# Substitutions in a minibinder against a Bacillus guanylyltransferase

The target was a probable molybdenum cofactor guanylyltransferase from Bacillus.

Target sequence: MKEIHVILSGGLSRRFGEPKAFARWKGKPLYQWCKQALGDDVLILSRPGLTERFIELGEKAVLEDIEPYRGKGPLAGMYTAMERAEGECYIFSACDTPLVRQETISALKRQLTPADDAVVPVADGRAQPLVAVYHRRVKSVLHEQLQQNELKISSFLDRIRVKYIEADAVGAEPWEFINVNKKSDLEEIEPFFPG

Starting binder sequence: QPPPGTYYKQGGRERYYFKDDNGPIELEFDDRNDSREFRRAYRRFRRLRRQYLRAYRRGRLTPRLRRRFFRSYRRLQQ

Modelled complex:
């Protein structure tokens, strides 16, 4: 099964004062922490005006949301990845979950069966749809929702066959899914720094 | 059979996979009820589900926890 690994660089973060992807923690931009779980062969979904910064950092596969869906949130980024990179399944990570481990990503990929449209982990009662695996066949549902301007990811998930799985059932810890939305959240994740 | 701790939500229905000493268990209910009572029962079900799964995996599932969990499931079907 051909796998496409994708980082969603995220939207504008009013709380950081700069693009979240490039905010530094322990000497590295946040997106690079997320990249560790996905490996070096990764597709970056960038905001307009940030593509050059990713390229300067050595990224070779950087895309922006496809027109006419530019700026329409994570569904636009997911659709763009599926439209522009041919694969059978797509593994996403948002840049605001820097502690997700490679073992967790691998375990989620192993959970995808032919009958499933997606595998979405659940941590502390919350689904994590932007750290998840999707089969290519969901592309048409993404497209339809974008055409209808229905941008809620929960509405998208309701229309496909999602395997939800508790994080601990795949050996993942709940702290792997802590979201970093502002600089003070970096203090919250400090105890879990692996090095 | 999906591993214990798996669930699906599709078409207004939710299906949950568990296991006990007698083997696999599958629980199913309609989630289209939007009442405050249903939402409260739903949250309780999901909380007890996590406790059940944790206890089962650790070999610490008690009859009391099992009864509380299945009672929460029956509440959802009302």
């Amino acid at each position: 099964m051909k796998e496409i690994h994708v980082i969603l660089s995220g939207g504008l973060s009013r709380r950081f004062g700069e693009p979240k992807a490039f905010a530094r923690w322990k000497g590295k931009p946040l997106y690079q922490w997320c990249k560790q779980a996905l490996g070096d062969d990764v597709l970056i979904l960038s905001r307009p005006g940030l593509t050059e910064r990713f390229i300067e950092l050595g990224e070779k596969a950087v895309l922006e949301d496809i027109e006419p869906y530019r700026g329409k949130g994570p569904l636009a980024g997911m659709y763009t990845a599926m439209e522009r990179a041919e694969g059978e399944c797509y593994i996403f990570s948002a840049c605001d979950t820097p502690l997700v481990r490679q073992e967790t990503i691998s375990a989620l990929k192993r959970q995808l069966t032919p009958a499933d449209d997606a595998v979405v982990p659940v941590a502390d009662g919350r689904a994590q749809p932007l750290v998840a695996v999707y089969h290519r066949r969901v592309k048409s549902v993404l497209h339809e929702q974008l055409q209808q301007n229905e941008l809620k990811i929960s509405s998208f998930l309701d229309r496909i066959r999602v395997k939800y799985i508790e994080a601990d059932a795949v050996g993942a810890e709940p702290w792997e899914f802590i979201n970093v939305n502002k600089k003070s959240d970096l203090e919250e994740i400090e105890p879990f720094f692996p090095g | 059979q999906p591993p214990p701790g798996t669930y699906y939500k599709q078409g207004g229905r939710e299906r949950y996979y568990f296991k006990d000493d007698n083997g696999p268990i599958e629980l199913e209910f309609d989630d289209r009820n939007d009442s405050r009572e249903f939402r409260r029962a739903y949250r309780r079900f999901r909380r007890l589900r996590r406790q059940y799964l944790r206890a089962y995996r650790r070999g610490r599932l008690t009859p009391r926890l099992r009864r509380r969990f299945f009672r929460s499931y029956r509440r959802l079907q009302q």

Every structure and effect reported here was predicted by computer, not measured.

## Round 1: T6→A and K9→M

Both substitutions lay in the binder's first strand, where T6 rested against target K163 and K9 against target Y164. In predicted binding, the variant roughly matched the starting design, which was retained.

M9 still lay against Y164, A6 only grazed the target, and binder Q10 gained a hydrogen bond to the backbone of target I160. Methionine's long chain may have stood in for lysine's, suggesting that the charge was dispensable.

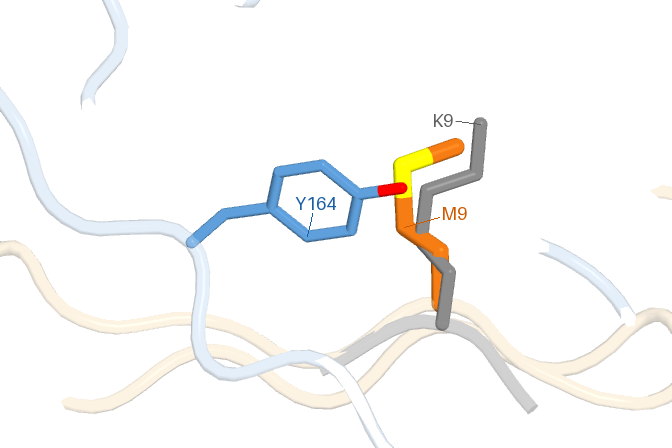
K9→M beside target Y164, with the old side chain gray, the new one orange and the target blue. The close-ups each come from a single predicted structure, whose polar contacts are dashed; the text goes by what most predictions agree on, which may be fewer bonds.

## Round 2: G5→S and Y7→R

In the same strand, G5 and Y7 made backbone hydrogen bonds to target E166 and Y164, respectively, and Y7 nestled against target V122 and Y164. The substitutions were computed to be strongly unfavorable and were dropped.

The binder could not be placed reliably. Losing the aromatic ring or crowding the glycine site could each have disturbed the pairing of strands.

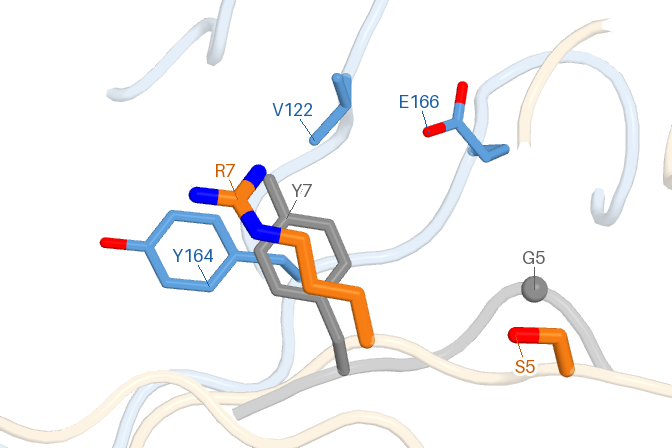
Y7→R and G5→S overlaid on the earlier pose, with target V122, Y164 and E166.

## Round 3: Y7→K and K9→R

Binder Y7 and K9 both leaned on target Y164. When these substitutions were introduced, the predicted verdict was severe impairment, and neither was kept.

No dependable pose emerged. Two flexible, charged side chains were probably a poor match for the nonpolar surface of target V122 and Y164.

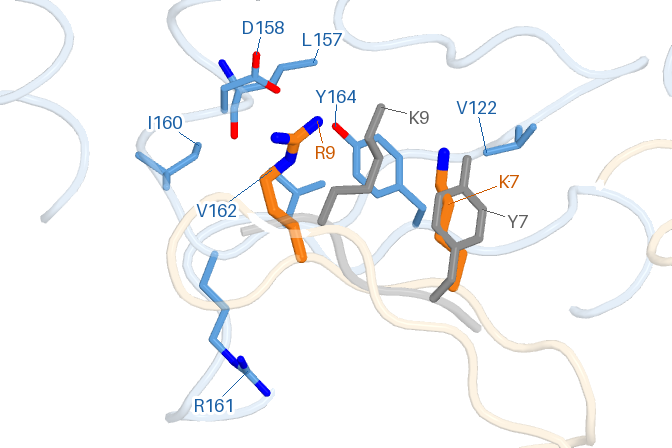
Y7→K and K9→R overlaid on the earlier pose, with target residues including V122 and Y164.

## Round 4: Y7→E, G11→P and R57→V

Besides Y7, this round changed loop residue G11, which brushed target D158, and R57 in the first helix, which formed a salt bridge with target D168. Carrying all three, the binder was expected to bind far more weakly than the starting design and was discarded.

Its placement was uncertain. The missing ring, stiffer loop and removed positive charge were all plausible causes.

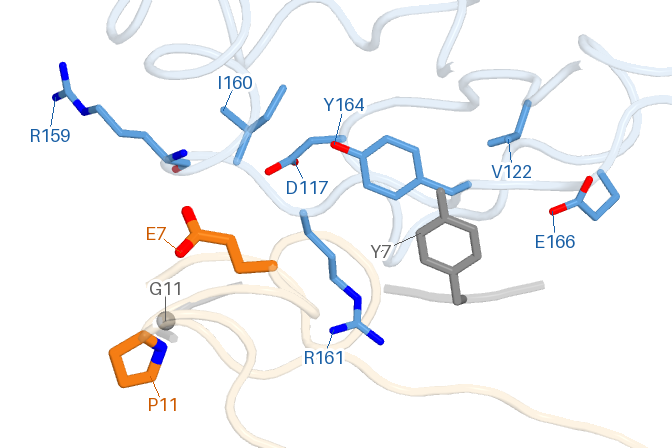
Y7→E and G11→P overlaid on the earlier pose, with target residues including V122, R161 and Y164.

## Round 5: G5→Y and R49→E

Both binder residues held target E166, G5 through its backbone and R49 through a salt bridge from the first helix. Against the target, the variant was predicted to perform far worse, so the starting design stayed.

No trustworthy complex was obtained. Glutamate may have repelled E166, or tyrosine may have been too bulky for the glycine site.

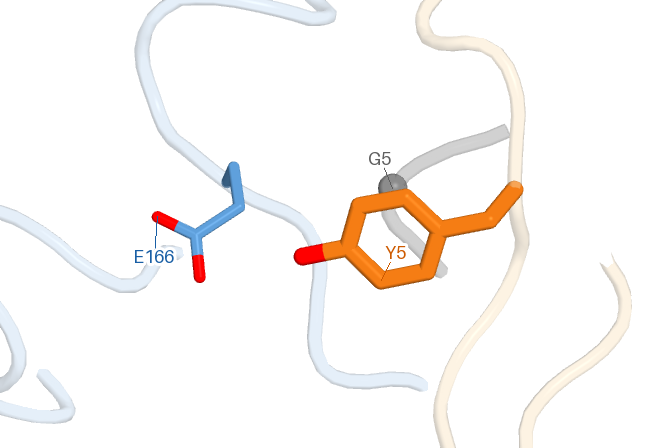
G5→Y overlaid on the earlier pose, with target E166.

## Round 6: R15→L and R57→V

R15, in the binder's second strand, sat near the like-charged target R161, while binder R57 paired with target D168. The substituted binder underperformed the starting design in predicted binding and was set aside.

The pose was unresolved. Any relief of repulsion at position 15 may have been outweighed by removing the salt bridge or by putting valine, a poor helix former, into a helix.

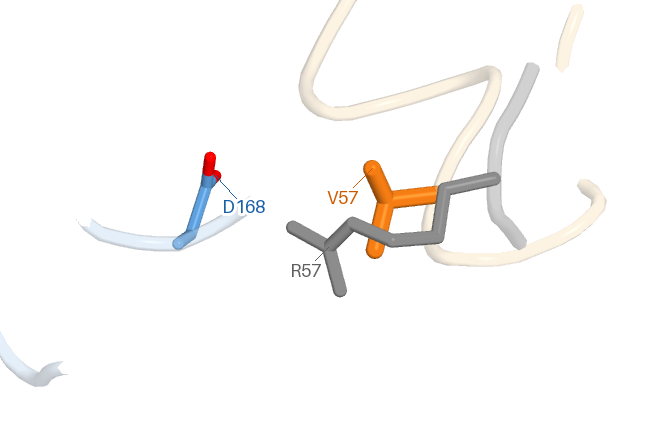
R57→V overlaid on the earlier pose, with target D168.

## Round 7: Y7→I and K9→R

The two binder residues resting on target Y164 were changed again. The modelled effect was highly unfavorable, and the pair was rejected.

There was no reliable pose to inspect. Isoleucine is hydrophobic but lacks a flat ring, so shape may have mattered at position 7, although K9→R could also have been responsible.

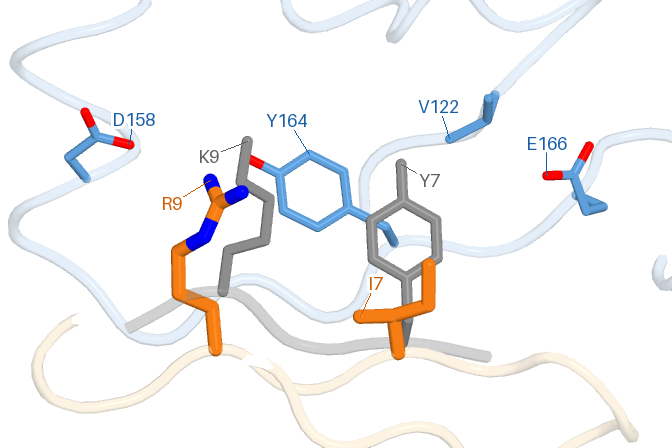
Y7→I and K9→R overlaid on the earlier pose, with target V122, D158, Y164 and E166.

## Round 8: Y8→I and D31→T

First-strand Y8 hydrogen-bonded to target D116 and lay across target R161, V162 and K163. Binder D31, in a loop, had no lasting target contact. With both substitutions, the predicted verdict was improvement, making this the best design so far.

I8 lay against R161 and K163 without the bond to D116, and T31 made no steady contact. Binder K9 gained a backbone hydrogen bond to V162, and binder Q10 a hydrogen bond to R161. Isoleucine favors strands and may have tightened the pairing, though its effect was not isolated.

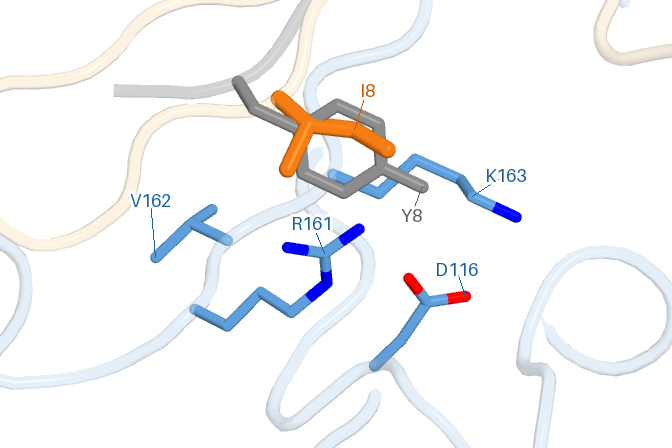
Y8→I with target D116, R161, V162 and K163.

## Round 9: Q10→E, R46→M and R49→Y

First-strand Q10 hydrogen-bonded to target R161. In the first helix, R49 paired with target E166, while R46 had no consistent target partner. Carrying these substitutions, the binder was predicted to bind more strongly than the best design so far, and replaced it.

E10 formed a salt bridge with R161, Y49 only skimmed E166, and M46 remained unengaged. Binder R50 took over the bridge to E166 and touched target G125, and binder G5 regained its backbone bond to E166. Adding one charge pair while replacing another probably helped.

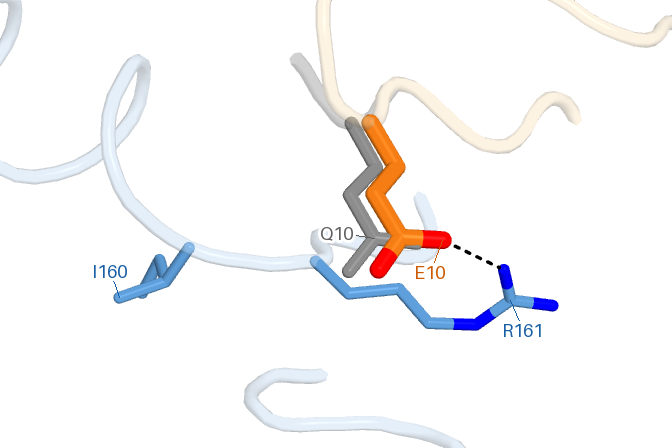
Q10→E with target I160 and R161.

## Round 10: Y7→W and I8→Y

Binder Y7 sat against target V122 and Y164, and binder I8 against target R161 and K163. Against the target, this variant was computed to perform far worse than the best design so far and was dropped.

W7 kept tyrosine's contacts, and Y8 recovered the hydrogen bond to target D116. Binder K9 gained a salt bridge to target D158 but lost its backbone bond to target V162, and binder E10 no longer rested on R161. Strand pairing may have been worth more than the added side-chain bonds.

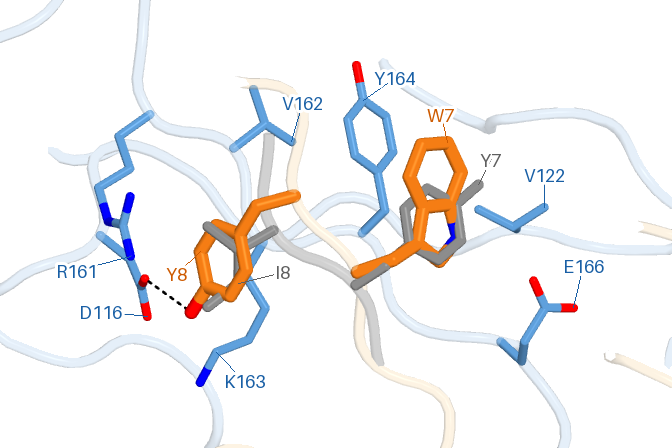
Y7→W and I8→Y with target residues including D116, V122, V162 and Y164.

## Round 11: P4→A and F18→L

Binder loop residue P4 grazed target A169, and second-strand F18 had no persistent target contact. The binder with both substitutions was predicted to outbind the best design so far and was carried forward.

Neither position changed its target contacts, so these did not explain the gain. Binder Y7 left target V122 to lean on and hydrogen-bond with target E166, while binder R15 again approached target R161. A subtle adjustment of the fold may have been responsible.

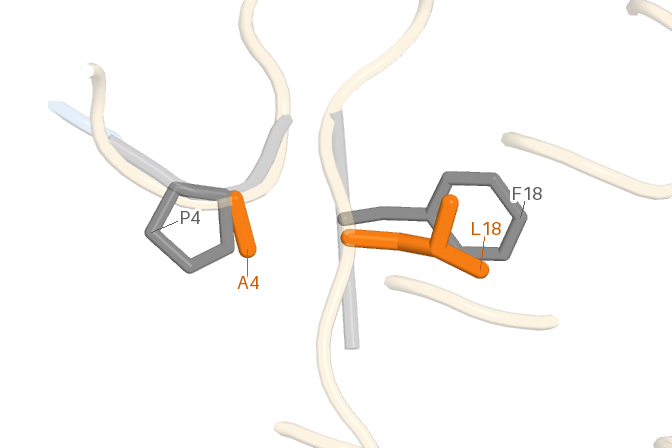
P4→A and F18→L, with no target residue near enough to be drawn.

## Round 12: I8→T and R36→P

Binder I8 contacted target R161 and K163, whereas first-helix R36 had no regular target partner. The combination was predicted to be very unfavorable and was not kept.

T8 retained only K163, and P36 stayed unengaged. The smaller, more polar threonine probably covered the target less well, and proline may have strained the helix.

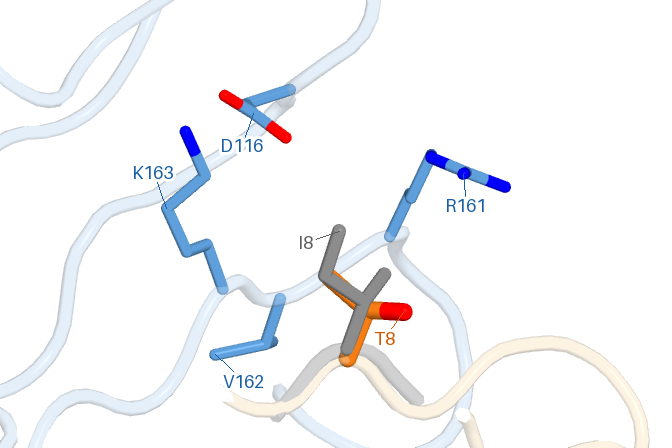
I8→T with target D116, R161, V162 and K163.

## Round 13: I8→T and S72→A

The same substitution at I8 now came with one at S72, a second-helix residue without stable target contact. The computed verdict was again severe impairment, leaving the best design so far unchanged.

T8 again lost target R161, and A72 gained no contact. Two similar results with different companions pointed to threonine as the likely cause. Both it and isoleucine are β-branched, so branching alone seemed insufficient.

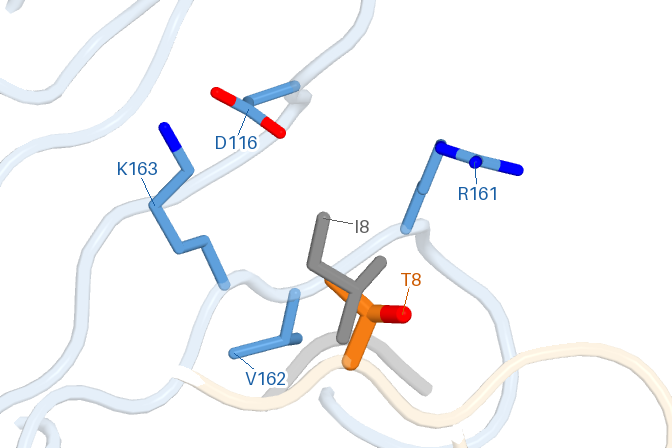
I8→T beside target D116, R161, V162 and K163.

## Round 14: A4→W and K9→V

Binder A4 lightly touched target A169, while binder K9 bonded to the backbone of target V162 and lay along target Y164. Carrying both substitutions, the binder was expected to be far weaker than the best design so far and was discarded.

Its position on the target was uncertain. Valine may have been too short to cover Y164, or tryptophan too large for the loop.

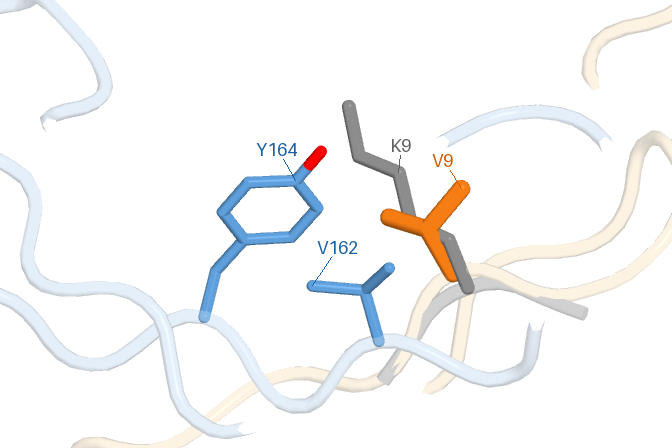
K9→V overlaid on the earlier pose, with target V162 and Y164.

## Round 15: R50→W and L53→I

In the binder's first helix, R50 touched target G125 and formed a salt bridge with target E166, which L53 only brushed. Against the target, the variant performed worse in prediction than the best design so far and was rejected.

W50 covered target V122, G125 and E166 without the bridge, and I53 remained marginal. Binder Y7 returned to V122, losing its hydrogen bond to E166. The extra nonpolar contact apparently did not repay the loss of E166's polar partners.

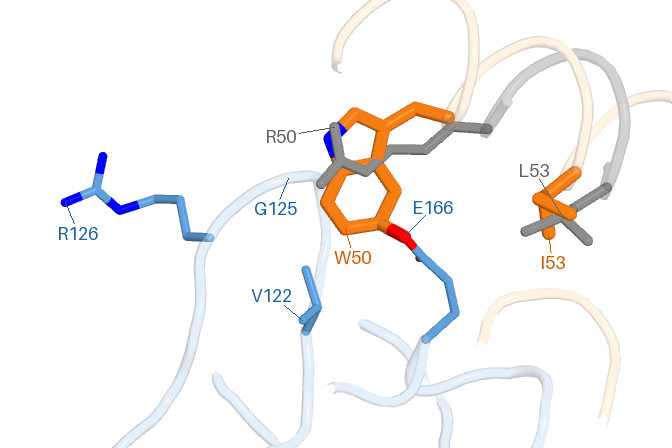
R50→W and L53→I with target V122, G125, R126 and E166.

## Round 16: I8→Y, K9→R and E10→Q

These binder residues ran along target R161 to Y164, with E10 supplying the salt bridge to R161. The substituted binder fell short of the best design so far in modelled binding and was set aside.

Y8 bonded to target D116, but Q10 lacked the salt bridge, and R9 kept Y164 while losing the backbone bond to target V162. That bond had also vanished in round 10, suggesting that tyrosine at position 8 hindered close pairing.

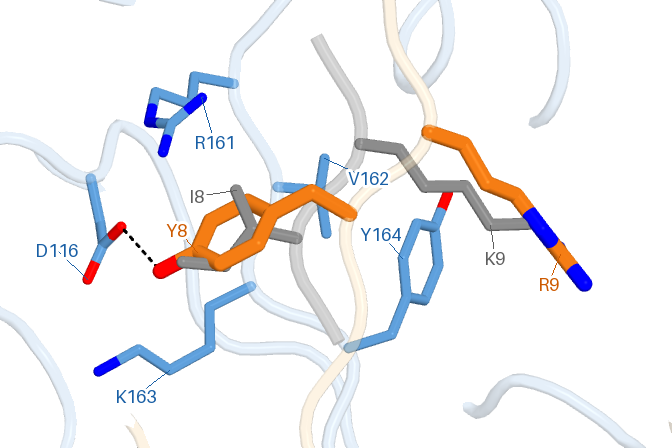
I8→Y and K9→R with target D116, R161, V162, K163 and Y164.

## Round 17: T6→L and Y7→W

Binder T6 rested on target K163, and binder Y7 engaged target Y164 and E166. The predicted effect was strongly unfavorable, and neither substitution was kept.

The binder adopted a different pose, with L6 on target V122 and Y164, and W7 making backbone bonds to target G125 and A127. The larger side chains may have disfavored the original strand alignment. W7 had kept its place in round 10, so tryptophan alone did not obviously explain the move.

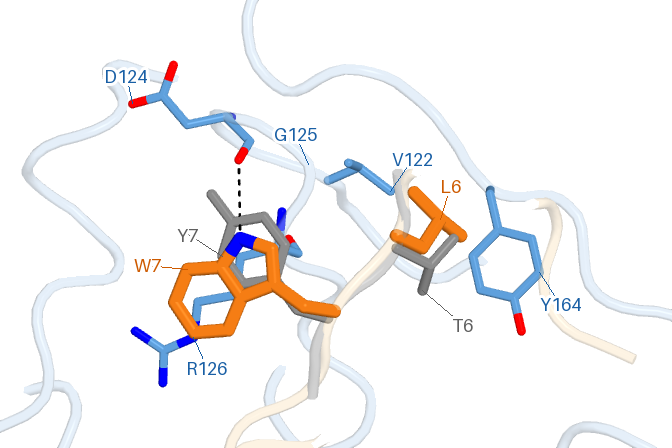
Y7→W and T6→L, with the old binder overlaid on the new pose, near target V122, G125, R126 and Y164.

## Round 18: I8→L, K9→G and E10→R

Binder I8 and E10 both contacted target R161, and binder K9 held target V162 and Y164. When all three were replaced, the predicted verdict was a large impairment, and the variant was dropped.

No convincing pose was found. Arginine could have repelled R161, while glycine removed a side chain and probably loosened the strand.

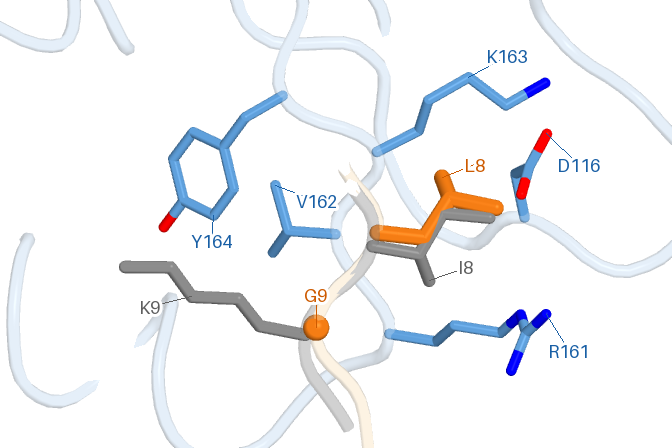
I8→L and K9→G overlaid on the earlier pose, with target residues including R161, V162 and Y164.

## The final design

The overall best came from round 11 and carried P4→A, Y8→I, Q10→E, F18→L, D31→T, R46→M and R49→Y. It was predicted to bind far better than the starting design, through a confidently modelled interface.

Final binder sequence: QPPAGTYIKEGGRERYYLKDDNGPIELEFDTRNDSREFRRAYRRFMRLYRQYLRAYRRGRLTPRLRRRFFRSYRRLQQ

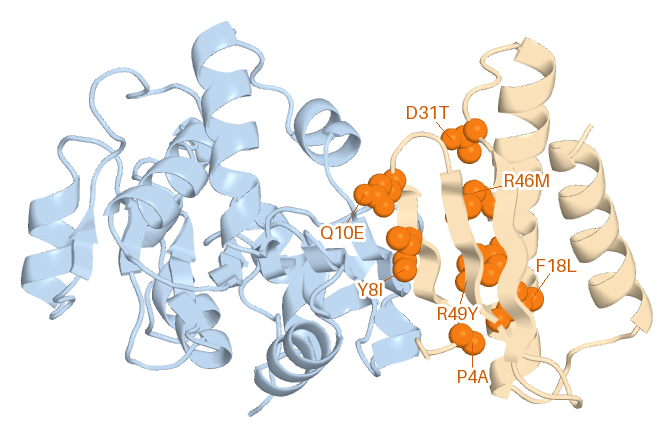
The whole final complex, with the target pale blue, the binder pale orange and the side chains that differ from the start as orange spheres.

## What the target wanted from a binder

The predictions favored a binder strand whose positions 5, 7 and 9 paired with the backbone of target E166, Y164 and V162. Along it, they preferred glycine at 5, tyrosine at 7, nonpolar isoleucine at 8 against target R161 and K163, and glutamate at 10 opposite R161. Lysine suited position 9 against Y164, and methionine was tolerated there in the starting design. From the binder's helix, arginines at 50 and 57 complemented target E166 and D168.

The predictions argued against replacing binder G5 or Y7, putting tyrosine or threonine at 8, placing arginine, valine or glycine at 9, and removing salt bridges without replacement. Because substitutions always came in groups, these preferences remained inferences. Overall, the predictions favored close backbone pairing flanked by complementary charges over simply adding bulk.